# Designing a minibinder for an ABM domain-containing protein from Bacilli

Target sequence: MIRVDFLYKVKTSDLPQMMKKFEESIQAEFQSTPSNVKIEMAFYKENETTLISLNIYYNSEKDYELRTKFERSQQGWLNIWFKENDIFELVSQNVFFVQ

Starting binder: DDDDDDDDDDDDDVIAELLEFAEEIMNGEATEEELEEALERYGGSEGGEAMMIVLMIMFFLRSLLRANPDDPEMAAALMSTRQDLYEAFRELAQ

The predicted pose of the binder on its target:
Amino acid sequence: MIRVDFLYKVKTSDLPQMMKKFEESIQAEFQSTPSNVKIEMAFYKENETTLISLNIYYNSEKDYELRTKFERSQQGWLNIWFKENDIFELVSQNVFFVQ
Amino acid sequence: DDDDDDDDDDDDDVIAELLEFAEEIMNGEATEEELEEALERYGGSEGGEAMMIVLMIMFFLRSLLRANPDDPEMAAALMSTRQDLYEAFRELAQ
């Protein structure tokens, strides 16, 4: 089992637009096999900036790679997450092996 | 003389429980402990992944609303997204 940790940085005023991206990401066209196991979300608010932690569990690194390839093969996914000059910064993305 | 009723009843019971929990999130009555119990009971199943992800995002939105109590424009926008997620959840439950 692995956990992939995404850390996003957004202006606090852009939280609604950021949450809209998460809502758009759950559309049926982006769902695939193998599925992820679960997600965890948390935030830290510091005045004008909010950090969002998104942790996604997968059964294996292979499942993560297959799911990611499926998502990125679709223009709709790229339009949500790979715009130039978007509202968020991906501060870090790390893969952890879970015991 | 068919033996088919238990599987159908189990699926309906799970969906009904998840719909009730989604309503508790919308009403502000859901607790973090109840979310953890739902994740343990229904999480990890391939058929329940999308529904559980939607519930997690709805619950996270509630936390954001509570953290920004004095911003009515943000509150309205976050509540609109939560309503959209609830409607998507109901479609998944069909």
């Amino acid at each position: 089992m692995i956990r992939v940790d995404f850390l996003y940085k957004v202006k606090t005023s852009d939280l609604p637009q950021m949450m809209k991206k998460f809502e758009e990401s759950i559309q049926a066209e982006f769902q695939s096999t193998p599925s992820n196991v679960k997600i965890e979300m948390a935030f830290y608010k510091e005045n004008e900036t909010t950090l969002i932690s998104l942790n996604i569990y997968y059964n294996s690194e292979k499942d993560y790679e297959l799911r990611t390839k499926f998502e990125r093969s679709q223009q709709g996914w790229l339009n949500i997450w790979f715009k130039e000059n978007d509202i968020f910064e991906l501060v870090s993305q790390n893969v952890f092996f879970v015991q | 003389d068919d033996d088919d009723d238990d599987d159908d009843d189990d699926d309906d019971d799970v969906i009904a429980e998840l719909l009730e929990f989604a309503e508790e999130i919308m009403n502000g009555e859901a607790t973090e402990e109840e979310l953890e119990e739902a994740l343990e009971r229904y999480g990890g199943s391939e058929g329940g992944e999308a529904m559980m992800i939607v519930l997690m995002i709805m619950f996270f939105l509630r936390s954001l609303l509570r953290a920004n109590p004095d911003d009515p424009e943000m509150a309205a926008a976050l509540m609109s997204t939560r309503q959209d997620l609830y409607e998507a959840f109901r479609e998944l439950a069909q």

All structures and effects on binding described here come from computation, and none has been measured.

## Helix 3 and the target's strands

Q: The binder's F60, in helix 3, nestles among target M19, M41, A42, F43 and I52. Would F60T be expected to loosen the binder's grip?

A: Yes, greatly, and no reliable complex is predicted. Small, polar threonine probably leaves this hydrophobic patch unfilled. The starting design remains the best design so far.

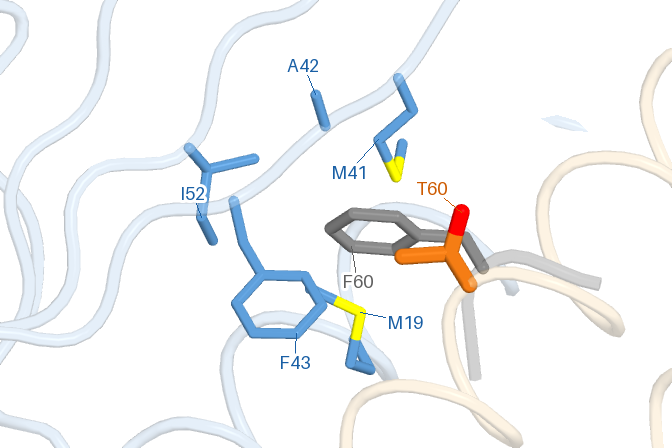
F60T beside target M19, M41, A42, F43 and I52, with the old side chain gray, the new one orange and target residues blue. Each close-up shows one of several predicted models, with close polar atoms joined by dashes; the text goes by what most predictions agree on, which may be fewer bonds.

Q: Binder E49, earlier in helix 3, lies against target S35 and N36, hydrogen bonding to S35 and the N36 backbone. Is E49V/F60Y, which also alters the ring facing target M19 and F43, predicted to bind less well than the best design so far?

A: Yes, far less well, with no trustworthy pose. Valine cannot form glutamate's side-chain hydrogen bonds, and tyrosine brings a hydroxyl into greasy surroundings. This variant cannot separate the two effects.

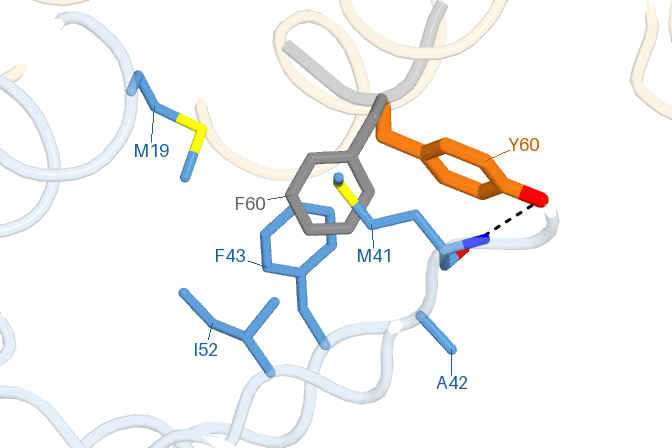
F60Y with target M19, M41, A42, F43 and I52.

Q: F60W places a larger aromatic group where the binder meets target M19, M41 and F43. Is it a stronger or a weaker candidate in the prediction?

A: Much weaker, it seems, and its placement is uncertain. Tryptophan's double ring may be too wide for the space that phenylalanine occupies.

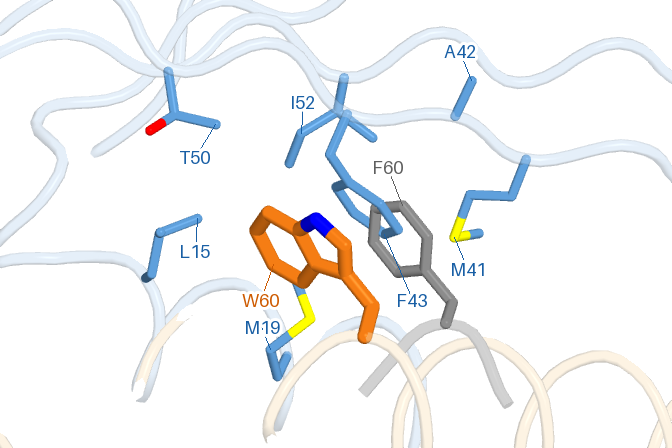
F60W amid target L15, M19, M41, F43 and I52.

Q: Binder A67, at the end of helix 3, touches target F43 and hydrogen bonds through its backbone to target K45. Would A67L lose grip in the model?

A: Yes, severely, leaving no dependable pose. The helix may pass so close to the target here that leucine would push the two apart.

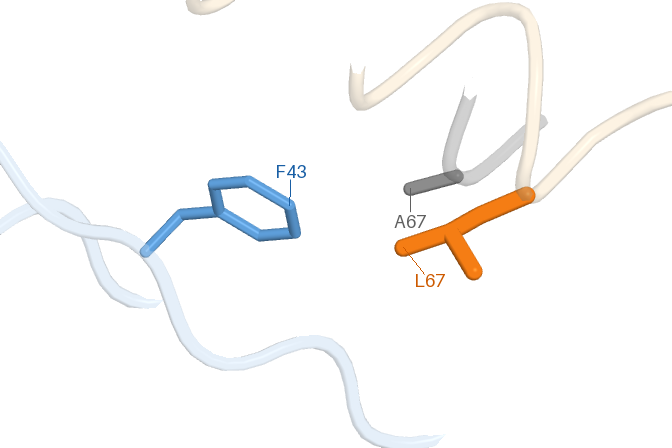
A67L next to target F43.

Q: E49Y/A67V changes the binder's contacts with target S35 and N36 and with target F43. Is it computed to bind less well than the best design so far?

A: Yes, by a wide margin, and the complex is unresolved. Valine could crowd F43, as leucine may have, but exchanging a carboxylate for a bulky ring at 49 could also be responsible.

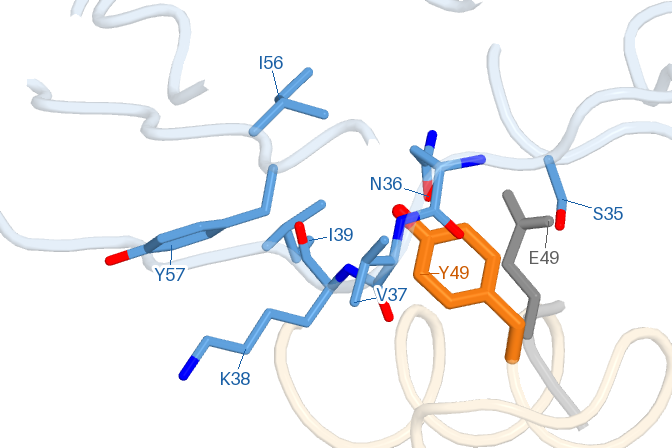
E49Y laid onto the earlier design's pose, near target S35, N36, V37, K38 and I39.

Q: F60Y alone adds just a hydroxyl to the binder ring lying against target M19, M41, A42, F43 and I52. Is the predicted candidate stronger or weaker?

A: Far weaker, it seems, without a credible pose. The hydroxyl probably lacks room or a polar partner. F60Y is therefore enough to explain the result for E49V/F60Y, leaving valine's effect at 49 unknown.

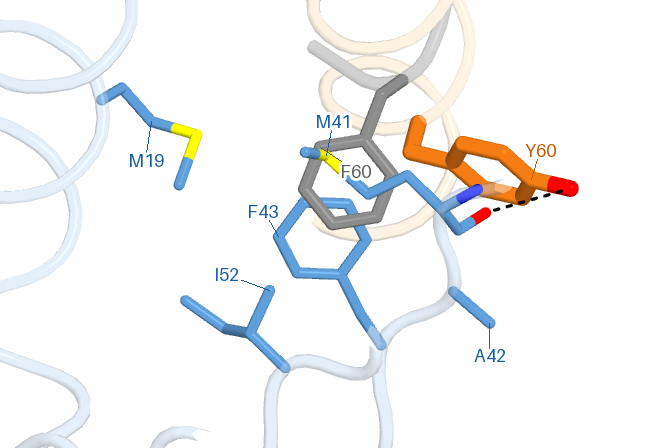
F60Y on its own, among target M19, M41, A42, F43 and I52.

## The loop after helix 3

Q: Binder N68 rests against target K45 and hydrogen bonds to it. If N68M were made, would the modelled grip loosen?

A: Yes, it would loosen. Methionine still touches K45, but the hydrogen bond disappears, as does the one from the binder's A67 backbone. Binder M74 gains contact with target S13, which apparently does not compensate. The amide of N68 likely helps anchor this loop, so it stays.

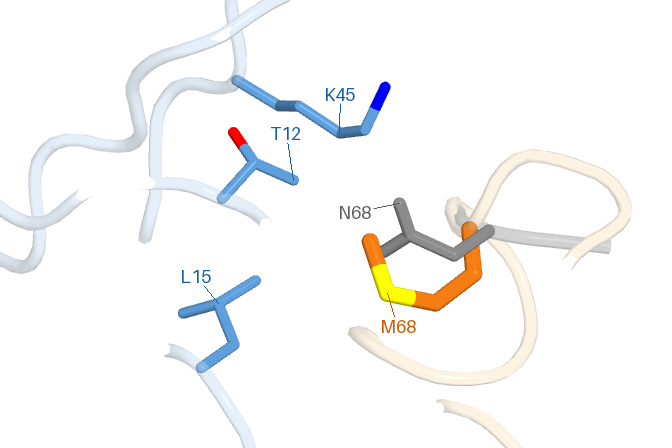
N68M with target T12, L15 and K45.

## Where helices 3 and 4 meet the target's helical face

Q: Binder D84, in helix 4, forms a salt bridge with target K20 while pressing against the like-charged target E23. Is D84F predicted to bind less well than the best design so far?

A: Yes, much less well, and no convincing complex emerges. Any relief from repulsion is probably outweighed by losing the salt bridge and putting a nonpolar ring between charged residues.

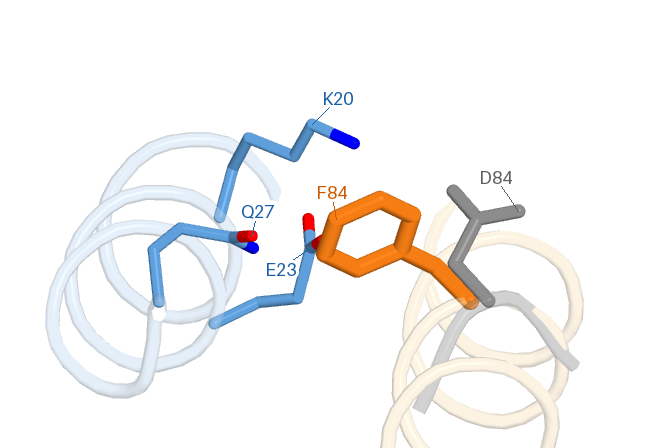
D84F laid onto the earlier design's pose, beside target K20, E23 and Q27.

Q: Binder L64, one helical turn beyond F60, contacts target M19 and F43. Would L64Y be a stronger or a weaker candidate by computation?

A: Considerably weaker, it seems, with its position on the target in doubt. Either the rigid ring or its hydroxyl might disturb this nonpolar contact.

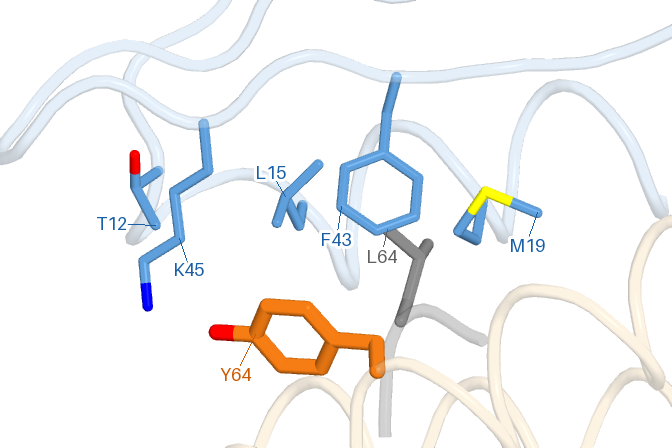
L64Y laid onto the earlier design's pose, with target T12, L15, M19, F43 and K45.

Q: L64F presents a ring without the hydroxyl to the same target M19 and F43. Is it expected to lose grip?

A: Yes, sharply, again with no reliable pose. Since both aromatics fare poorly, ring size and shape are a likelier problem than polarity.

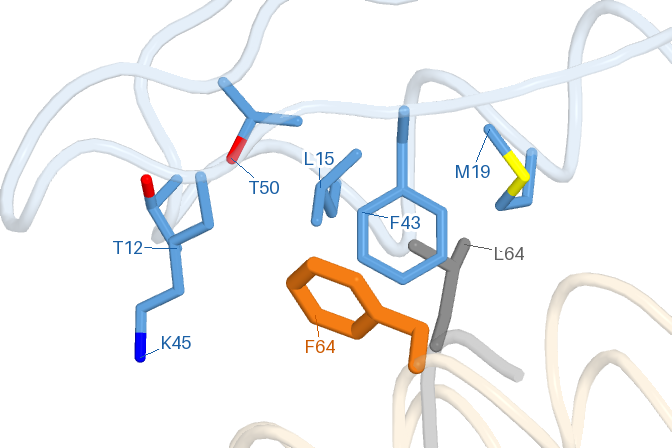
L64F near target L15, M19, F43 and K45.

Q: Binder M74, near the start of helix 4, lies against target T12 and P16. Does M74T bind less well in the model than the best design so far?

A: Yes, far less well, and the binder finds no settled position. Threonine is shorter and more polar, and may not reach across this surface.

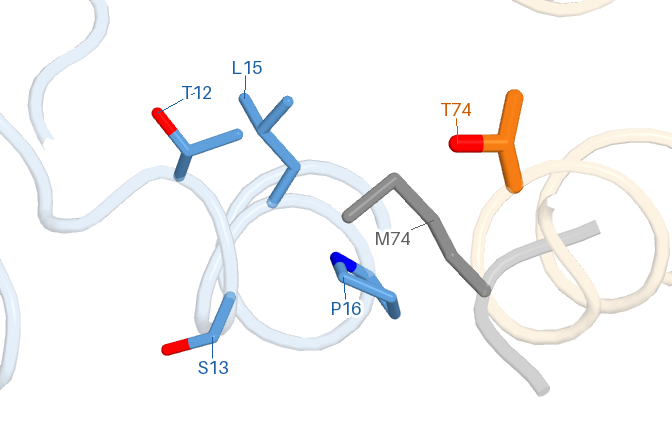
M74T laid onto the earlier design's pose, beside target T12, S13, L15 and P16.

Q: M74I keeps the binder's contact point with target T12 and P16 hydrophobic. Is it predicted to be a stronger or a weaker candidate?

A: Much weaker, it seems, with an uncertain pose. Isoleucine and threonine both branch close to the backbone, which suggests that methionine's reach and flexibility matter beyond its hydrophobicity.

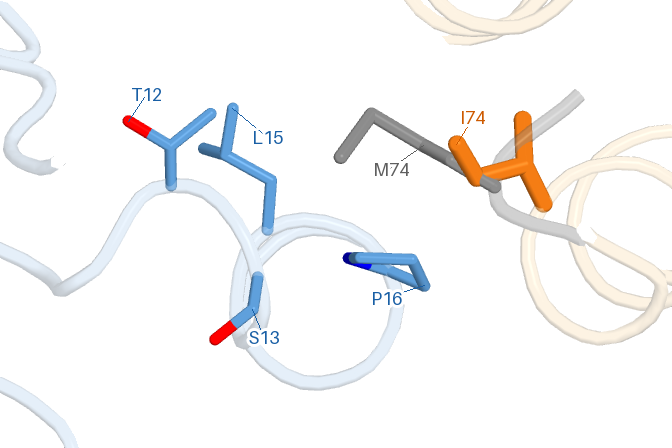
M74I with target T12, S13, L15 and P16.

Q: F60L offers an aliphatic side chain in place of the binder ring that touches target M19, M41, A42, F43 and I52. Would the computed grip loosen?

A: Yes, drastically, and no dependable complex forms. Leucine probably covers too little of the patch. With smaller and larger replacements all faring badly, the site appears closely matched to phenylalanine.

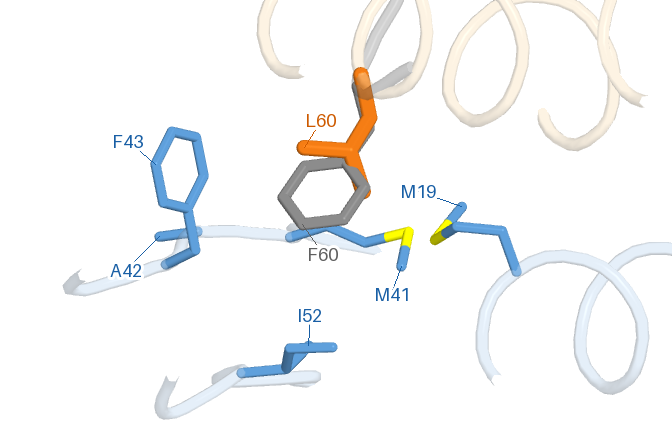
F60L laid onto the earlier design's pose, among target M19, M41, A42, F43 and I52.

Q: Binder I57 in helix 3 touches target F22, and binder L78 in helix 4 touches target P16 and M19. Is I57T/L78S expected to bind less well than the best design so far?

A: Yes, far less well, with no trustworthy pose. Both substitutions trade hydrophobic bulk for a small polar group, which could weaken the interface or the packing between the binder's helices. Neither can be singled out.

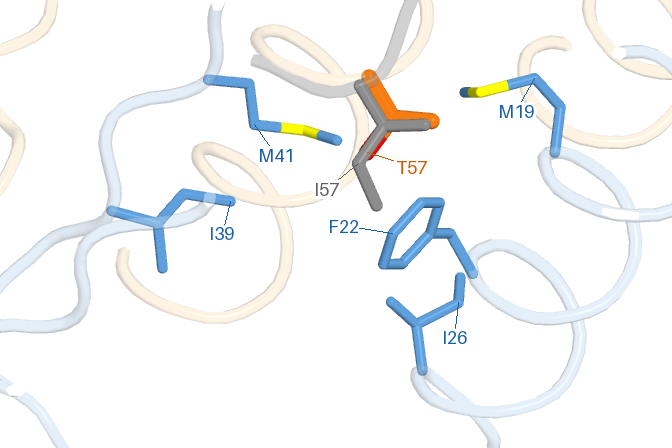
I57T laid onto the earlier design's pose, near target M19, F22, I26, I39 and M41.

## Contacts around target F43, M19 and S35

Q: Binder S63, in helix 3, only grazes target F43. Would S63Q make a stronger or a weaker candidate in the model?

A: Far weaker, it seems, and its placement is unreliable. So faint a contact does not explain the loss, though a longer side chain might lack room.

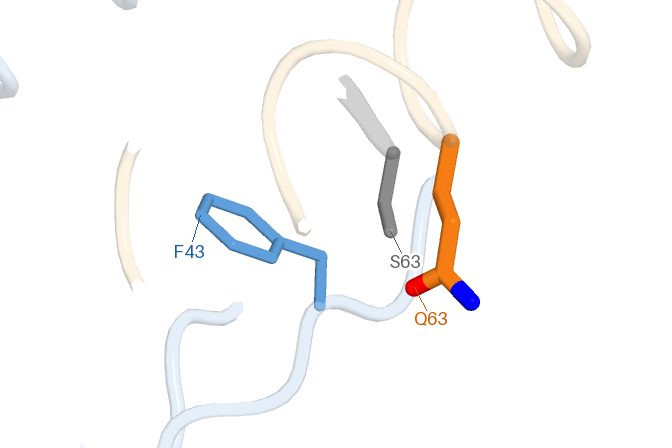
S63Q beside target F43.

Q: E49T/L64F shortens the binder side chain that hydrogen bonds to target S35 and N36, and enlarges the one against target M19 and F43. Is it predicted to lose grip?

A: Yes, heavily, without a credible pose. L64F alone already causes a large predicted loss, so this says little about threonine at 49.

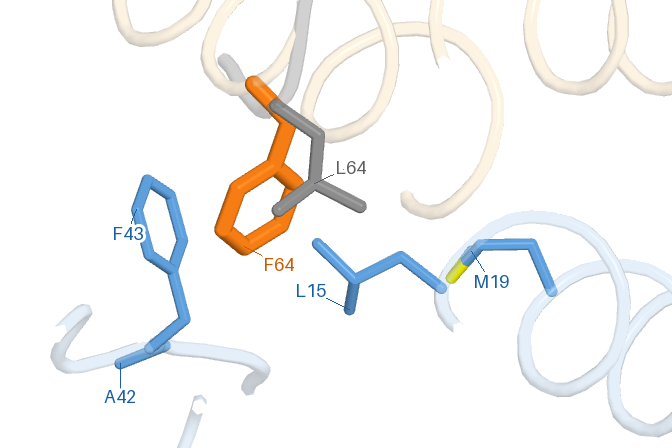
L64F laid onto the earlier design's pose, with target L15, M19, A42 and F43.

Q: Binder T81, in helix 4, contacts target M19 and E23. Is T81I computed to bind less well than the best design so far?

A: No, it is predicted to bind better. Isoleucine keeps those contacts and also reaches target P16 and K20, although binder E49 no longer nestles against target S35. Replacing the hydroxyl with hydrocarbon probably suits M19, the proline ring and the nonpolar stem of K20. T81I is carried forward as the best design so far.

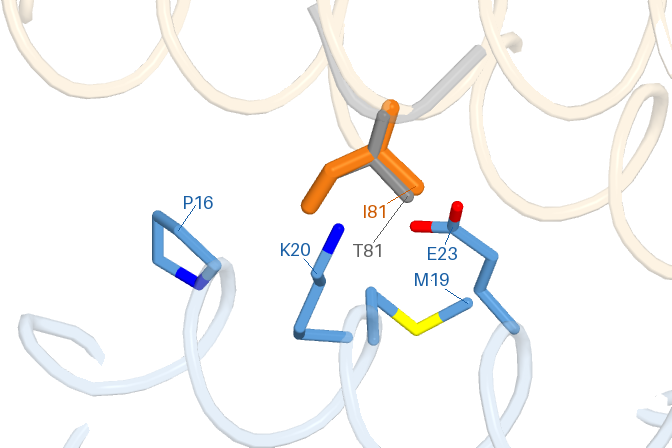
T81I against target P16, M19, K20 and E23.

Q: In that design, binder E49 hydrogen bonds to target S35 and the V37 backbone, while binder I81 touches target P16, M19, K20 and E23. Would adding E49R/I81V give a stronger or a weaker predicted candidate?

A: Stronger, it seems. R49 gives up those hydrogen bonds and lies against target S35 and V37, while V81 retains only target M19 and K20. Binder E46 now touches target P34 and hydrogen bonds to the S35 backbone, and binder L39 in helix 2 meets target K38.

The gain may come from this rearranged edge of the interface, but neither substitution is tested alone. Both are carried forward into the new best design so far.

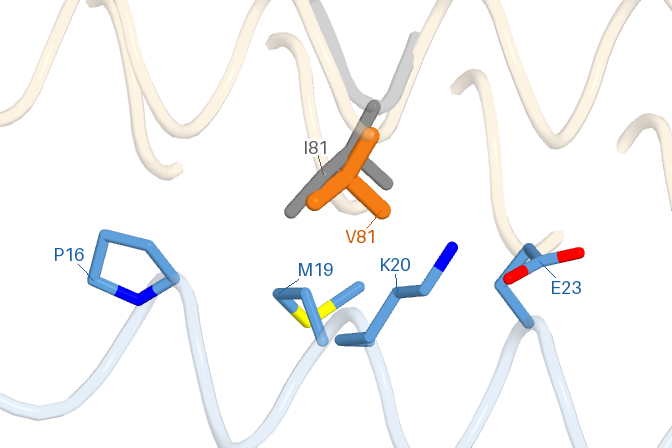
I81V with target P16, M19, K20 and E23.

Q: With R49 and V81 in place, binder S63 still just brushes target F43. Would S63Q be expected to loosen this design's grip?

A: Yes, greatly, and the pose becomes unreliable. The contacts again offer no clear explanation, but the same result in two backgrounds suggests that glutamine suits this position poorly. S63 stays.

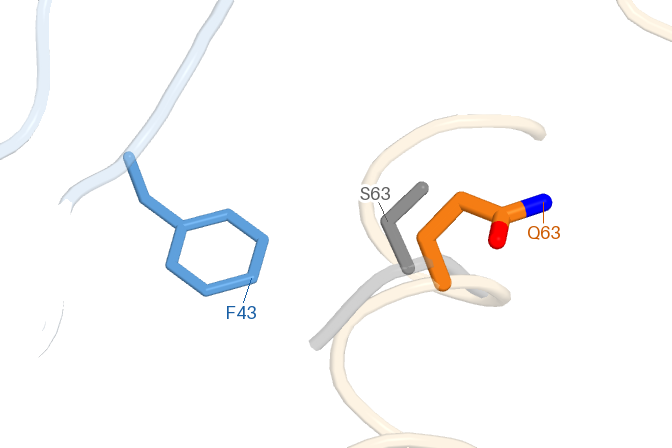
S63Q laid onto the earlier design's pose, next to target F43.

## What this target wants

The best design overall is the starting binder with E49R/T81V. It is predicted to bind far better than the start, with a confidently modelled interface.

Final binder: DDDDDDDDDDDDDVIAELLEFAEEIMNGEATEEELEEALERYGGSEGGRAMMIVLMIMFFLRSLLRANPDDPEMAAALMSVRQDLYEAFRELAQ

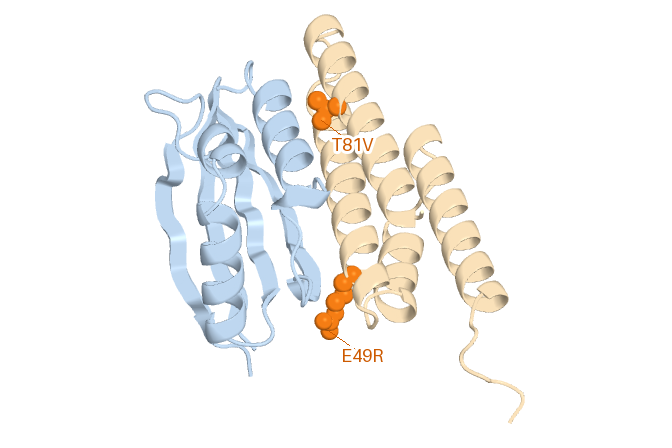
The whole final complex, with the target pale blue, the binder pale orange and the side chains that differ from the start as orange spheres.

The predictions favor a closely fitted hydrophobic center around target M19 and F43. On the binder, that means phenylalanine at 60, leucine at 64 and small alanine at 67, with flexible methionine at 74 reaching target T12 and P16. Position 81 does well with a branched nonpolar residue: isoleucine helps on its own, and valine works alongside R49. Binder I53, V54, M56, I57, L61, A77, L78 and L85 extend the nonpolar surface, though none is tested individually.

At the edges, the predictions favor polar partners, with binder N68 hydrogen bonding to target K45 and binder D84 pairing with target K20. In the best design, binder E46 and R49 together engage the target's stretch from T33 to V37.

They argue against resizing F60 or adding a hydroxyl to it, placing aromatic rings at 64 or 84, lengthening the side chains at 63 or 67, using threonine or isoleucine at 74, giving up the hydrogen bond at 68, or making 57 and 78 polar together.